An arginine in a highly charged loop near the C-terminus stood out at this site on a toxin from Thermococcus. The rest of the site comprised a largely hydrophobic strand, the residues around it and a helix near the N-terminus.

Target sequence: MNPYQLMKLIHSKNVEFIETVHFQNRLAGRDIPHDWIRRVFTNPQGIVGIIQQDEIGEKFLLYYSLDGDKDLVIVVKARQFKSKVRLTLITAYLQEKRRRMREDGK

Starting nanobody: QVQLAETGGGLVQPGGARTLSCAASESDIIFFNMGWYRQAPGKPRELVAEIAGNGIATYGDSLKGRFTISRDNAANTVNLQMNNLAPEDTALYYCNARQFLGPGRSDYWGQGTQVTVSS

Predicted structure:
């Protein structure tokens, strides 16, 4: 799967996602409200990027624009399943928006 | 791939206002972070504003409050409303479409439109 295919499936609501206890513990430790995770998939127009992390198209970073100066970054493992995708949520964190807005990409 | 065309530049008196418009073609802007950048002679290009598909805008450090970015996904356009213009706002203004889909970042740029604020 490539980032463009994943973006289309998310926007068409053809996504199932799995949260593990490990993922939930990561959110709590970083003060990330669970509602922000749900917002990515209910209001996907805020996704500012999807970066493929592996050669075979199974691991991705989702960048979601929040109010203020931070992005929500979600690490997912993707398994395509007919016309849908199943996303295992691995971890999430906040990142300064300015890191992606720099002209040189640094 | 997306193509961008800026309009609305020109000569403006200090304290004046101007709206820049960016028309996109060859792709829907819903798949891009849309933005405006500017470059004054001898300076690096700098962020003016960016707007995500959900309408959340981010402004350059010194520009918030005078400039407003908006997007119309149905019309495939992005606008920049500039108020209370000063000579330091004189620059070539570029529309940008930015996409982080694939192995890296892709940037698409318009040709730019000149805004000149005369003293």
């Amino acid at each position: 799967m490539n980032p463009y295919q994943l973006m289309k499936l998310i926007h068409s609501k053809n996504v199932e996602f799995i949260e593990t206890v490990h993922f939930q513990n990561r959110l709590a430790g970083r003060d990330i409200p669970h509602d922000w995770i749900r917002r990515v998939f209910t209001n996907p127009q805020g996704i500012v990027g999807i970066i493929q992390q592996d050669e075979i198209g199974e691991k991705f970073l989702l960048y979601y624009s929040l109010d203020g100066d931070k992005d929500l970054v979600i690490v997912v493992k993707a398994r395509q399943f007919k016309s849908k995708v199943r996303l295992t949520l691995i971890t999430a964190y906040l990142q300064e928006k300015r890191r992606r807005m720099r002209e040189d990409g640094k | 791939q997306v193509q961008l065309a800026e309009t609305g530049g020109g000569l403006v008196q200090p304290g004046g206002a101007r709206t820049l418009s960016c028309a996109a073609s060859e792709s829907d802007i819903i798949f891009f972070n849309m933005g405006w950048y500017r470059q004054a002679p001898g300076k690096p290009r700098e962020l003016v504003a960016e707007i995500a598909g959900n309408g959340i805008a981010t402004y350059g450090d010194s520009l918030k409050g005078r400039f407003t970015i908006s997007r119309d996904n149905a019309a495939n356009t992005v606008n920049l409303q500039m108020n209370n213009l000063a000579p330091e706002d004189t620059a070539l203004y570029y529309c940008n479409a930015r996409q982080f889909l694939g192995p890296g970042r892709s940037d698409y740029w318009g040709q730019g439109t000149q805004v000149t604020v005369s003293s």

Numbering ran sequentially along each chain, without an antibody scheme. All structures and effects on binding were computed from a model's assessment of the interface, and none was measured.

At the start, binder E50 formed a salt bridge with that arginine, target R100. CDR1 reached target M7 and H11, CDR2 hydrogen-bonded to the backbone of target Q45, and CDR3 lay along target G49 to I51.

Variant 1 was I30V+N33L, in CDR1, where I30 had rested on target H11 and Q45, and N33 on target V48. Predicted affinity was higher, and this became the working design. V30 kept only target Q45, and L33 met target R100. Binder N54 gained a hydrogen bond to the backbone of target S65, while binder R105 lost one to target R102. Leucine may have suited the arginine's aliphatic stem, though neither replacement was tested alone.

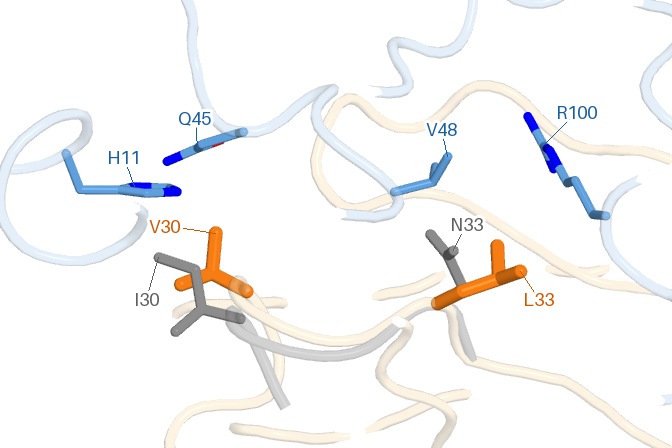
N33L and I30V near target H11, Q45, V48 and R100, with old side chains gray, new ones orange and target residues blue. These views use one predicted model apiece and draw its polar contacts as dashes; a bond that most other predictions lack is treated as absent in the text.

Variant 2 carried A52T+G53D+F100E. In CDR2, A52 had grazed target Q45, V48 and S65, and G53 had bonded backbone to backbone with Q45. In CDR3, F100 had bonded likewise with target I50 and leaned on target R100. The predicted loss was large, and no reliable pose emerged. Placing carboxylates near a hydrophobic strand may have been costly.

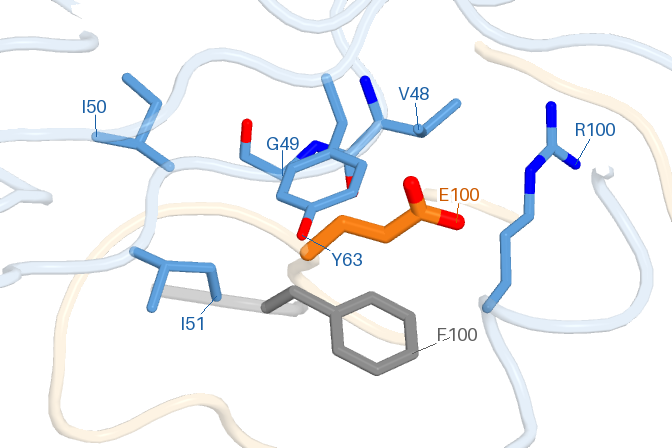
F100E overlaid on the earlier pose, near target V48 to I51, Y63 and R100.

Variant 3, E50D+G102S, altered the CDR2 salt bridge to target R100 and a CDR3 glycine hydrogen-bonded to the backbone of target I50. The pair was predicted to be harmless but was not kept. D50 scarcely reached the arginine, whereas S102 retained the backbone bond, touched target I51 and bonded to the backbone of target Q52. These effects may have cancelled.

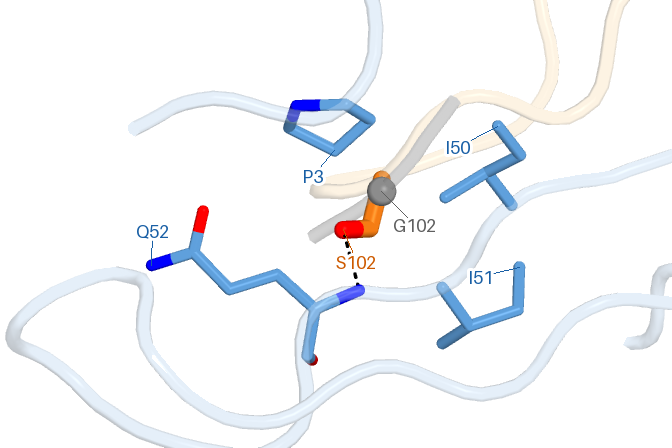
G102S near target P3, I50, I51 and Q52.

In variant 4, F31L+L33Y+T58Y, the original CDR1 residues had contacted target H11 and R100 respectively, while T58 in CDR2 had brushed target K97 and R100. The modelled interface deteriorated sharply. The binder could not be placed with confidence, perhaps because the tyrosines crowded the target loop.

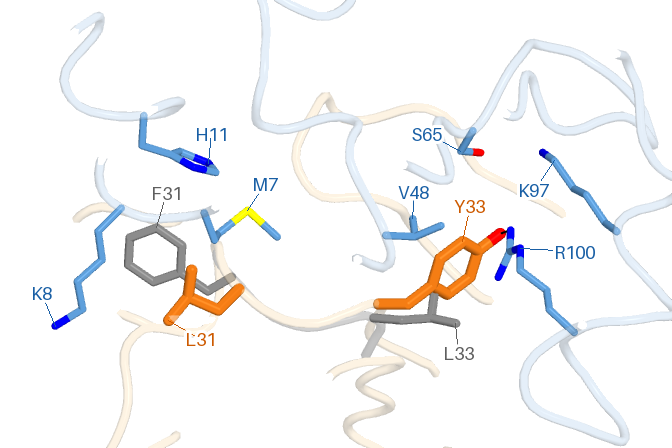
L33Y and F31L near target M7, H11, V48 and R100.

Variant 5 introduced R98N+Q99M+D107I in CDR3. R98 had only skimmed target M101, and the others had lacked stable partners. A predicted gain made this the working design. In a shifted pose, N98 hydrogen-bonded to the backbone of target R102, M99 lay on target M7, and I107 met target E103. Binder L33 picked up target V48, binder F100 reached target I51, and binder E50 added a salt bridge to target R102. Removing like charges near the target loop and covering M7 were both plausible contributions.

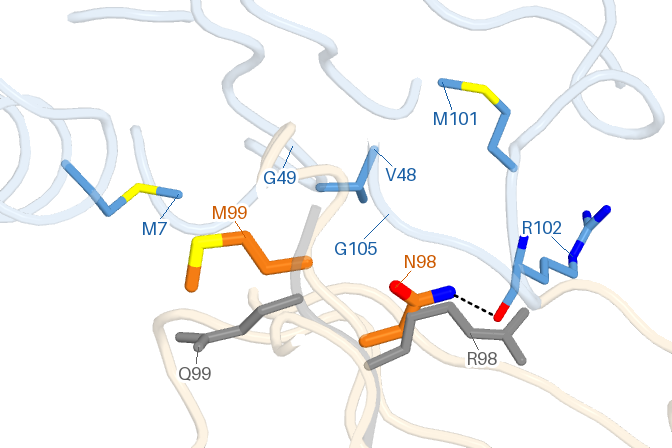
R98N and Q99M near target M7, V48, M101 and R102.

Variant 6 was A52L+F100W+G102L. Binder A52 had sat lightly against target Q45, G46, V48 and S65. F100 had nestled among target G49, I51, R100 and M101, and G102 had grazed target I50. Predicted affinity was much lower. There was no dependable pose, and enlarging all these residues together may have exceeded the available space.

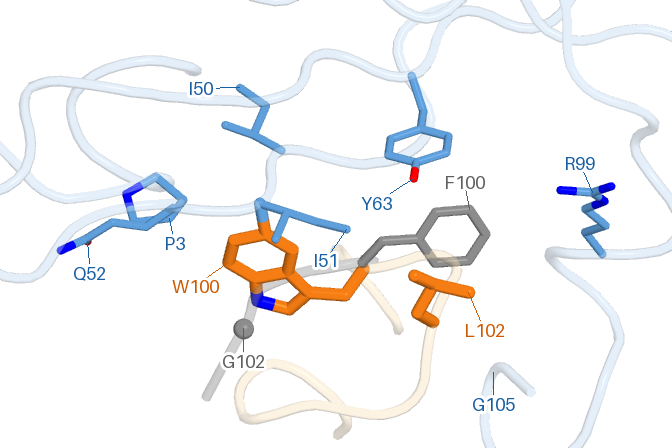
F100W and G102L near target P3, I50, I51, Q52 and Y63.

Variant 7, I56V+F100V, shortened both the CDR2 residue lying on target L66 and D67 and the phenylalanine between the target's strand and loop. It was predicted to destabilize the complex severely. No pose was trustworthy, possibly because the valines left too little hydrophobic contact.

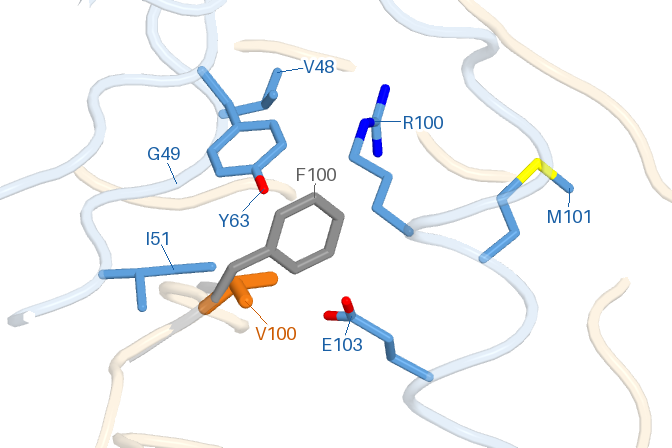
F100V near target G49, I51, R100 and M101.

Variant 8 combined F31S+F100M+L101I. Binder F31 had covered target M7 and H11, F100 had spanned strand and loop, and L101 had touched target P3. The result was a large predicted loss. The pose moved, leaving S31 only marginally against target M7. M100 bonded to the backbone of target I50 and contacted target Y63, R100 and M101, while I101 met target P3 and Y4. These contacts apparently could not make up for the missing aromatic rings.

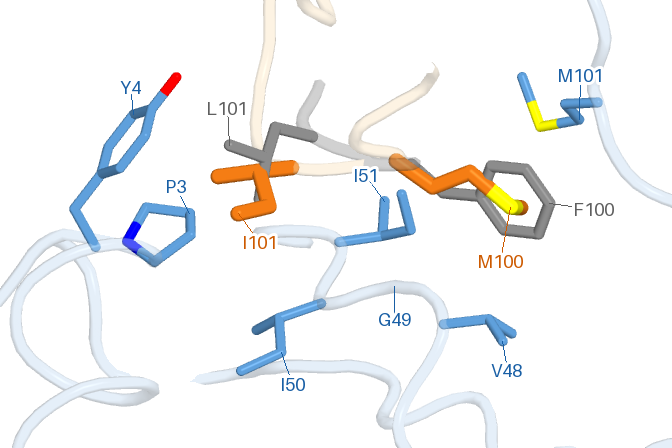
F100M and L101I near target P3, Y4, I50 and M101.

Variant 9 was L33V+G102D, at positions that had pressed on target V48 and brushed target I50, respectively. It was predicted to be very harmful, and the binder's placement became uncertain. A shorter reach in CDR1 or a charge beside the hydrophobic strand could have been responsible.

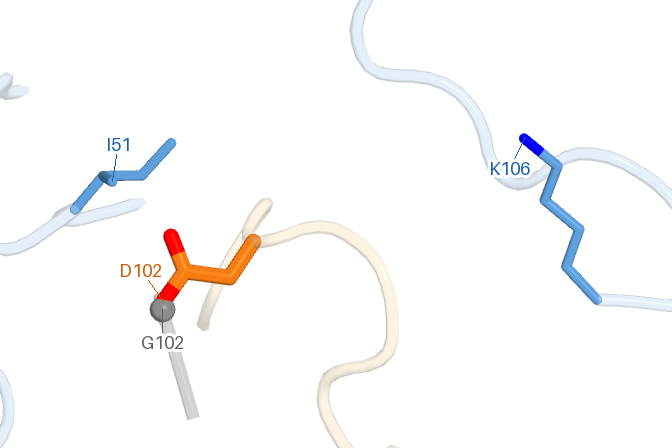
G102D near target I51 and K106.

In variant 10, E50Y+G104L, the glutamate had been paired with target R100 and R102, while the CDR3 glycine had made no lasting contact. Predicted affinity was far lower, with no credible pose. Tyrosine could not supply the negative charge, a likely cost, although the leucine might also have distorted CDR3.

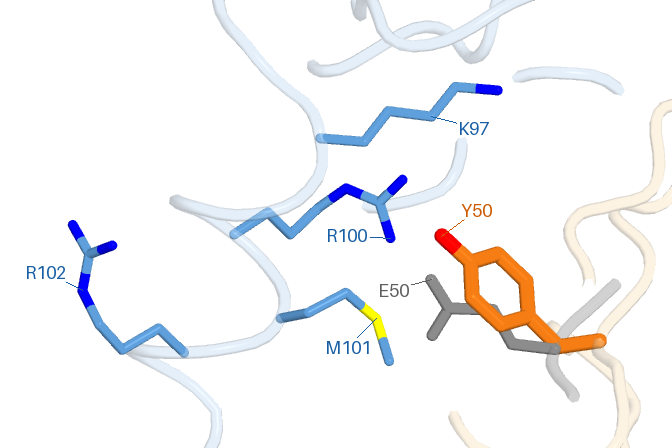
E50Y near target K97, R100, M101 and R102.

Variant 11 carried G53S+S106Y. Binder G53 had bonded to the backbone of target Q45, and S106 in CDR3 had no regular partner. The modelled interface deteriorated. S53 kept the bond and also pressed against Q45, while Y106 remained unengaged, so the contacts did not explain the result.

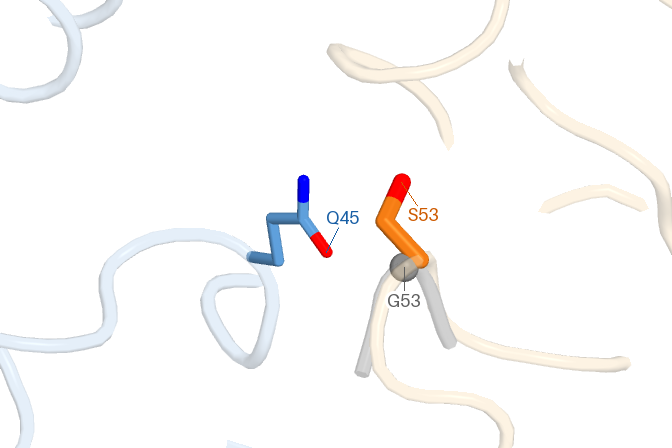
G53S beside target Q45.

Variant 12 was L33I+E50D+P103V. Binder L33 had rested on target V48, E50 had bridged target R100 and R102, and P103 in CDR3 had no consistent contact. A large predicted loss followed. I33 still met V48 and V103 stayed free, but D50 paired only with target R102. The shorter acid may have mattered more with both arginines engaged than it had in variant 3, though the other replacements could also have contributed.

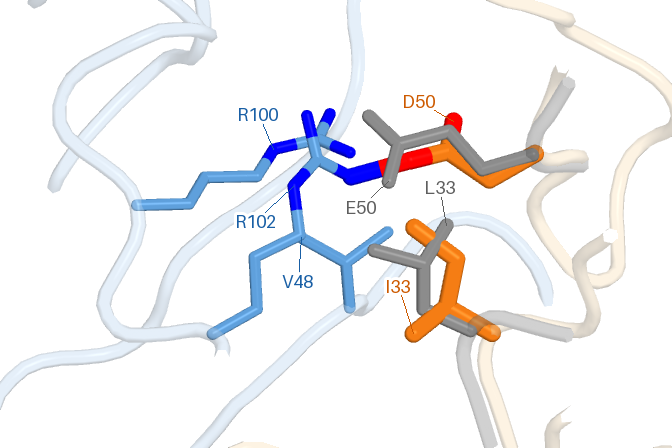
L33I and E50D near target V48, R100 and R102.

Variant 13, A52Y+G53N, enlarged the CDR2 alanine lying near target Q45, G46, V48 and S65 and the glycine bonded to Q45. It was predicted to destabilize the complex greatly. No convincing pose remained, suggesting little room where the backbones approached each other.

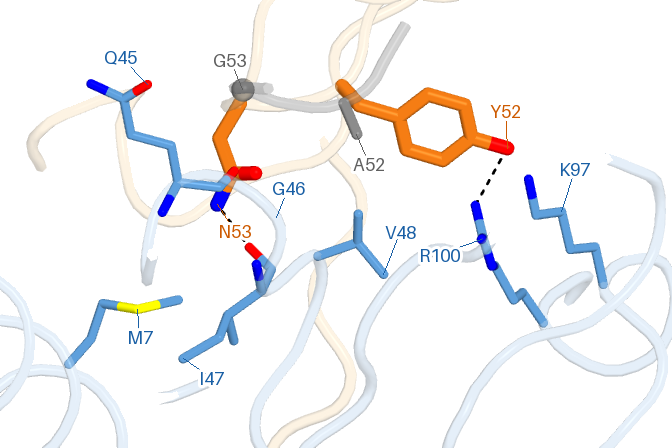
A52Y and G53N near target Q45, G46, I47 and V48.

Variant 14 introduced N54Q+N98E. Binder N54 had lain on target Q45 and G46, with a backbone bond to the former, and N98 had bonded to the backbone of target R102. Predicted affinity was lower. Yet Q54 kept its contacts and bonded to the backbone of target S65, and E98 formed a salt bridge with target R102. Binder T58, L101 and G102 also gained contacts with target K97, Y4 and I50, respectively. Nothing in this richer network accounted for the decline.

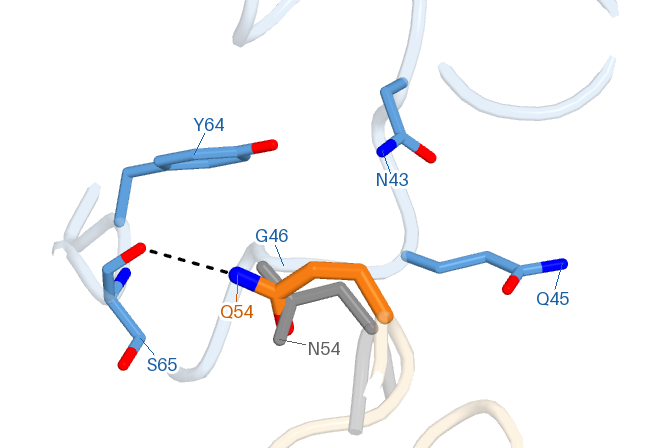
N54Q near target N43, Q45, G46, Y64 and S65.

Variant 15, L33F+N98Y, put rings in place of the leucine on target V48 and the asparagine bonded to target R102. The modelled interface deteriorated badly. With no secure pose to inspect, crowding was only a possible explanation.

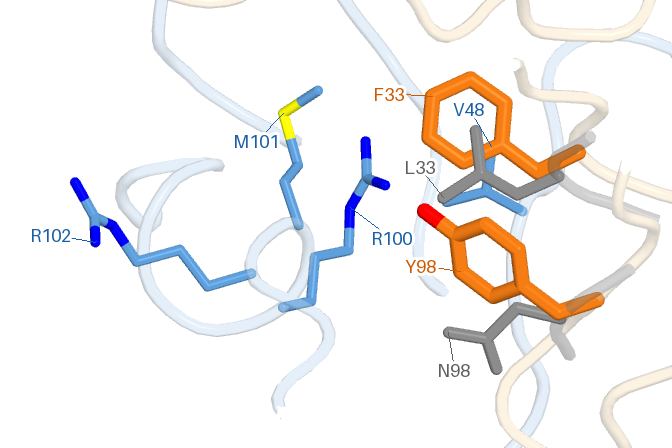
L33F and N98Y near target V48, R100, M101 and R102.

Variant 16 was M99L+G102Y, in CDR3, where M99 had lain on target M7 and G102 had grazed target I50. The pair was predicted to be helpful and entered the working design. L99 stayed on M7, while Y102 made backbone hydrogen bonds with target I50 and Q52 and covered target I51. Binder F100 gave up I51 and gained target V48 and R102, and binder L101 added target Y4. Closer pairing with the strand was a likely reason, though the leucine's share was unknown.

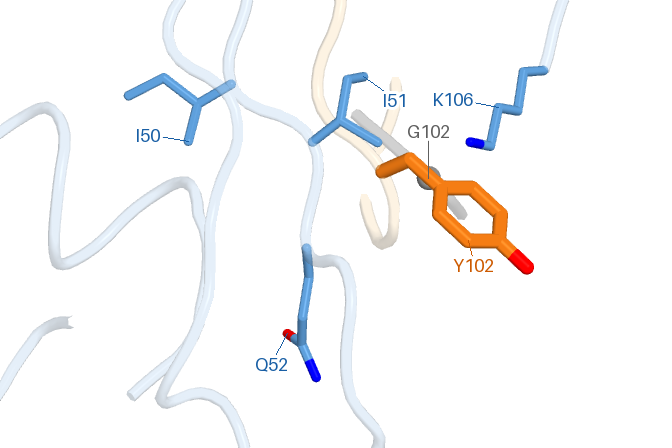
G102Y near target I50, I51, Q52 and K106.

The best design overall was variant 16, carrying I30V+N33L+R98N+Q99L+G102Y+D107I. Its predicted affinity was far higher than the starting nanobody's, and its interface was modelled with moderate confidence.

Final sequence: QVQLAETGGGLVQPGGARTLSCAASESDIVFFLMGWYRQAPGKPRELVAEIAGNGIATYGDSLKGRFTISRDNAANTVNLQMNNLAPEDTALYYCNANLFLYPGRSIYWGQGTQVTVSS

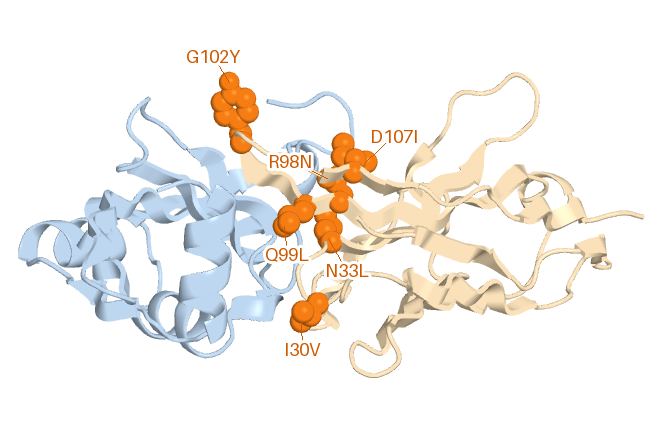
The whole final complex, with the target pale blue, the binder pale orange and side chains that differ from the start as orange spheres.

The predictions favored a CDR3 that paired its backbone with the target strand from V48 to Q52, with phenylalanine at binder position 100 and tyrosine at 102. Hydrophobic binder residues F31, L99 and L101 covered the target's N-terminal helix, and leucine at 33 fitted against target V48. For the charged loop, they favored binder E50 against target R100 and R102, a neutral N98 against the loop's backbone, and I107 against target E103. In CDR2, they preferred small residues at 52 and 53, with N54 and I56 retained.

The predictions disfavored variants that replaced binder F31 or F100, removed the charge at 50, enlarged 52 or 53, or put aromatic or beta-branched side chains at 33. Because every variant combined replacements, each preference at a single position remained an inference.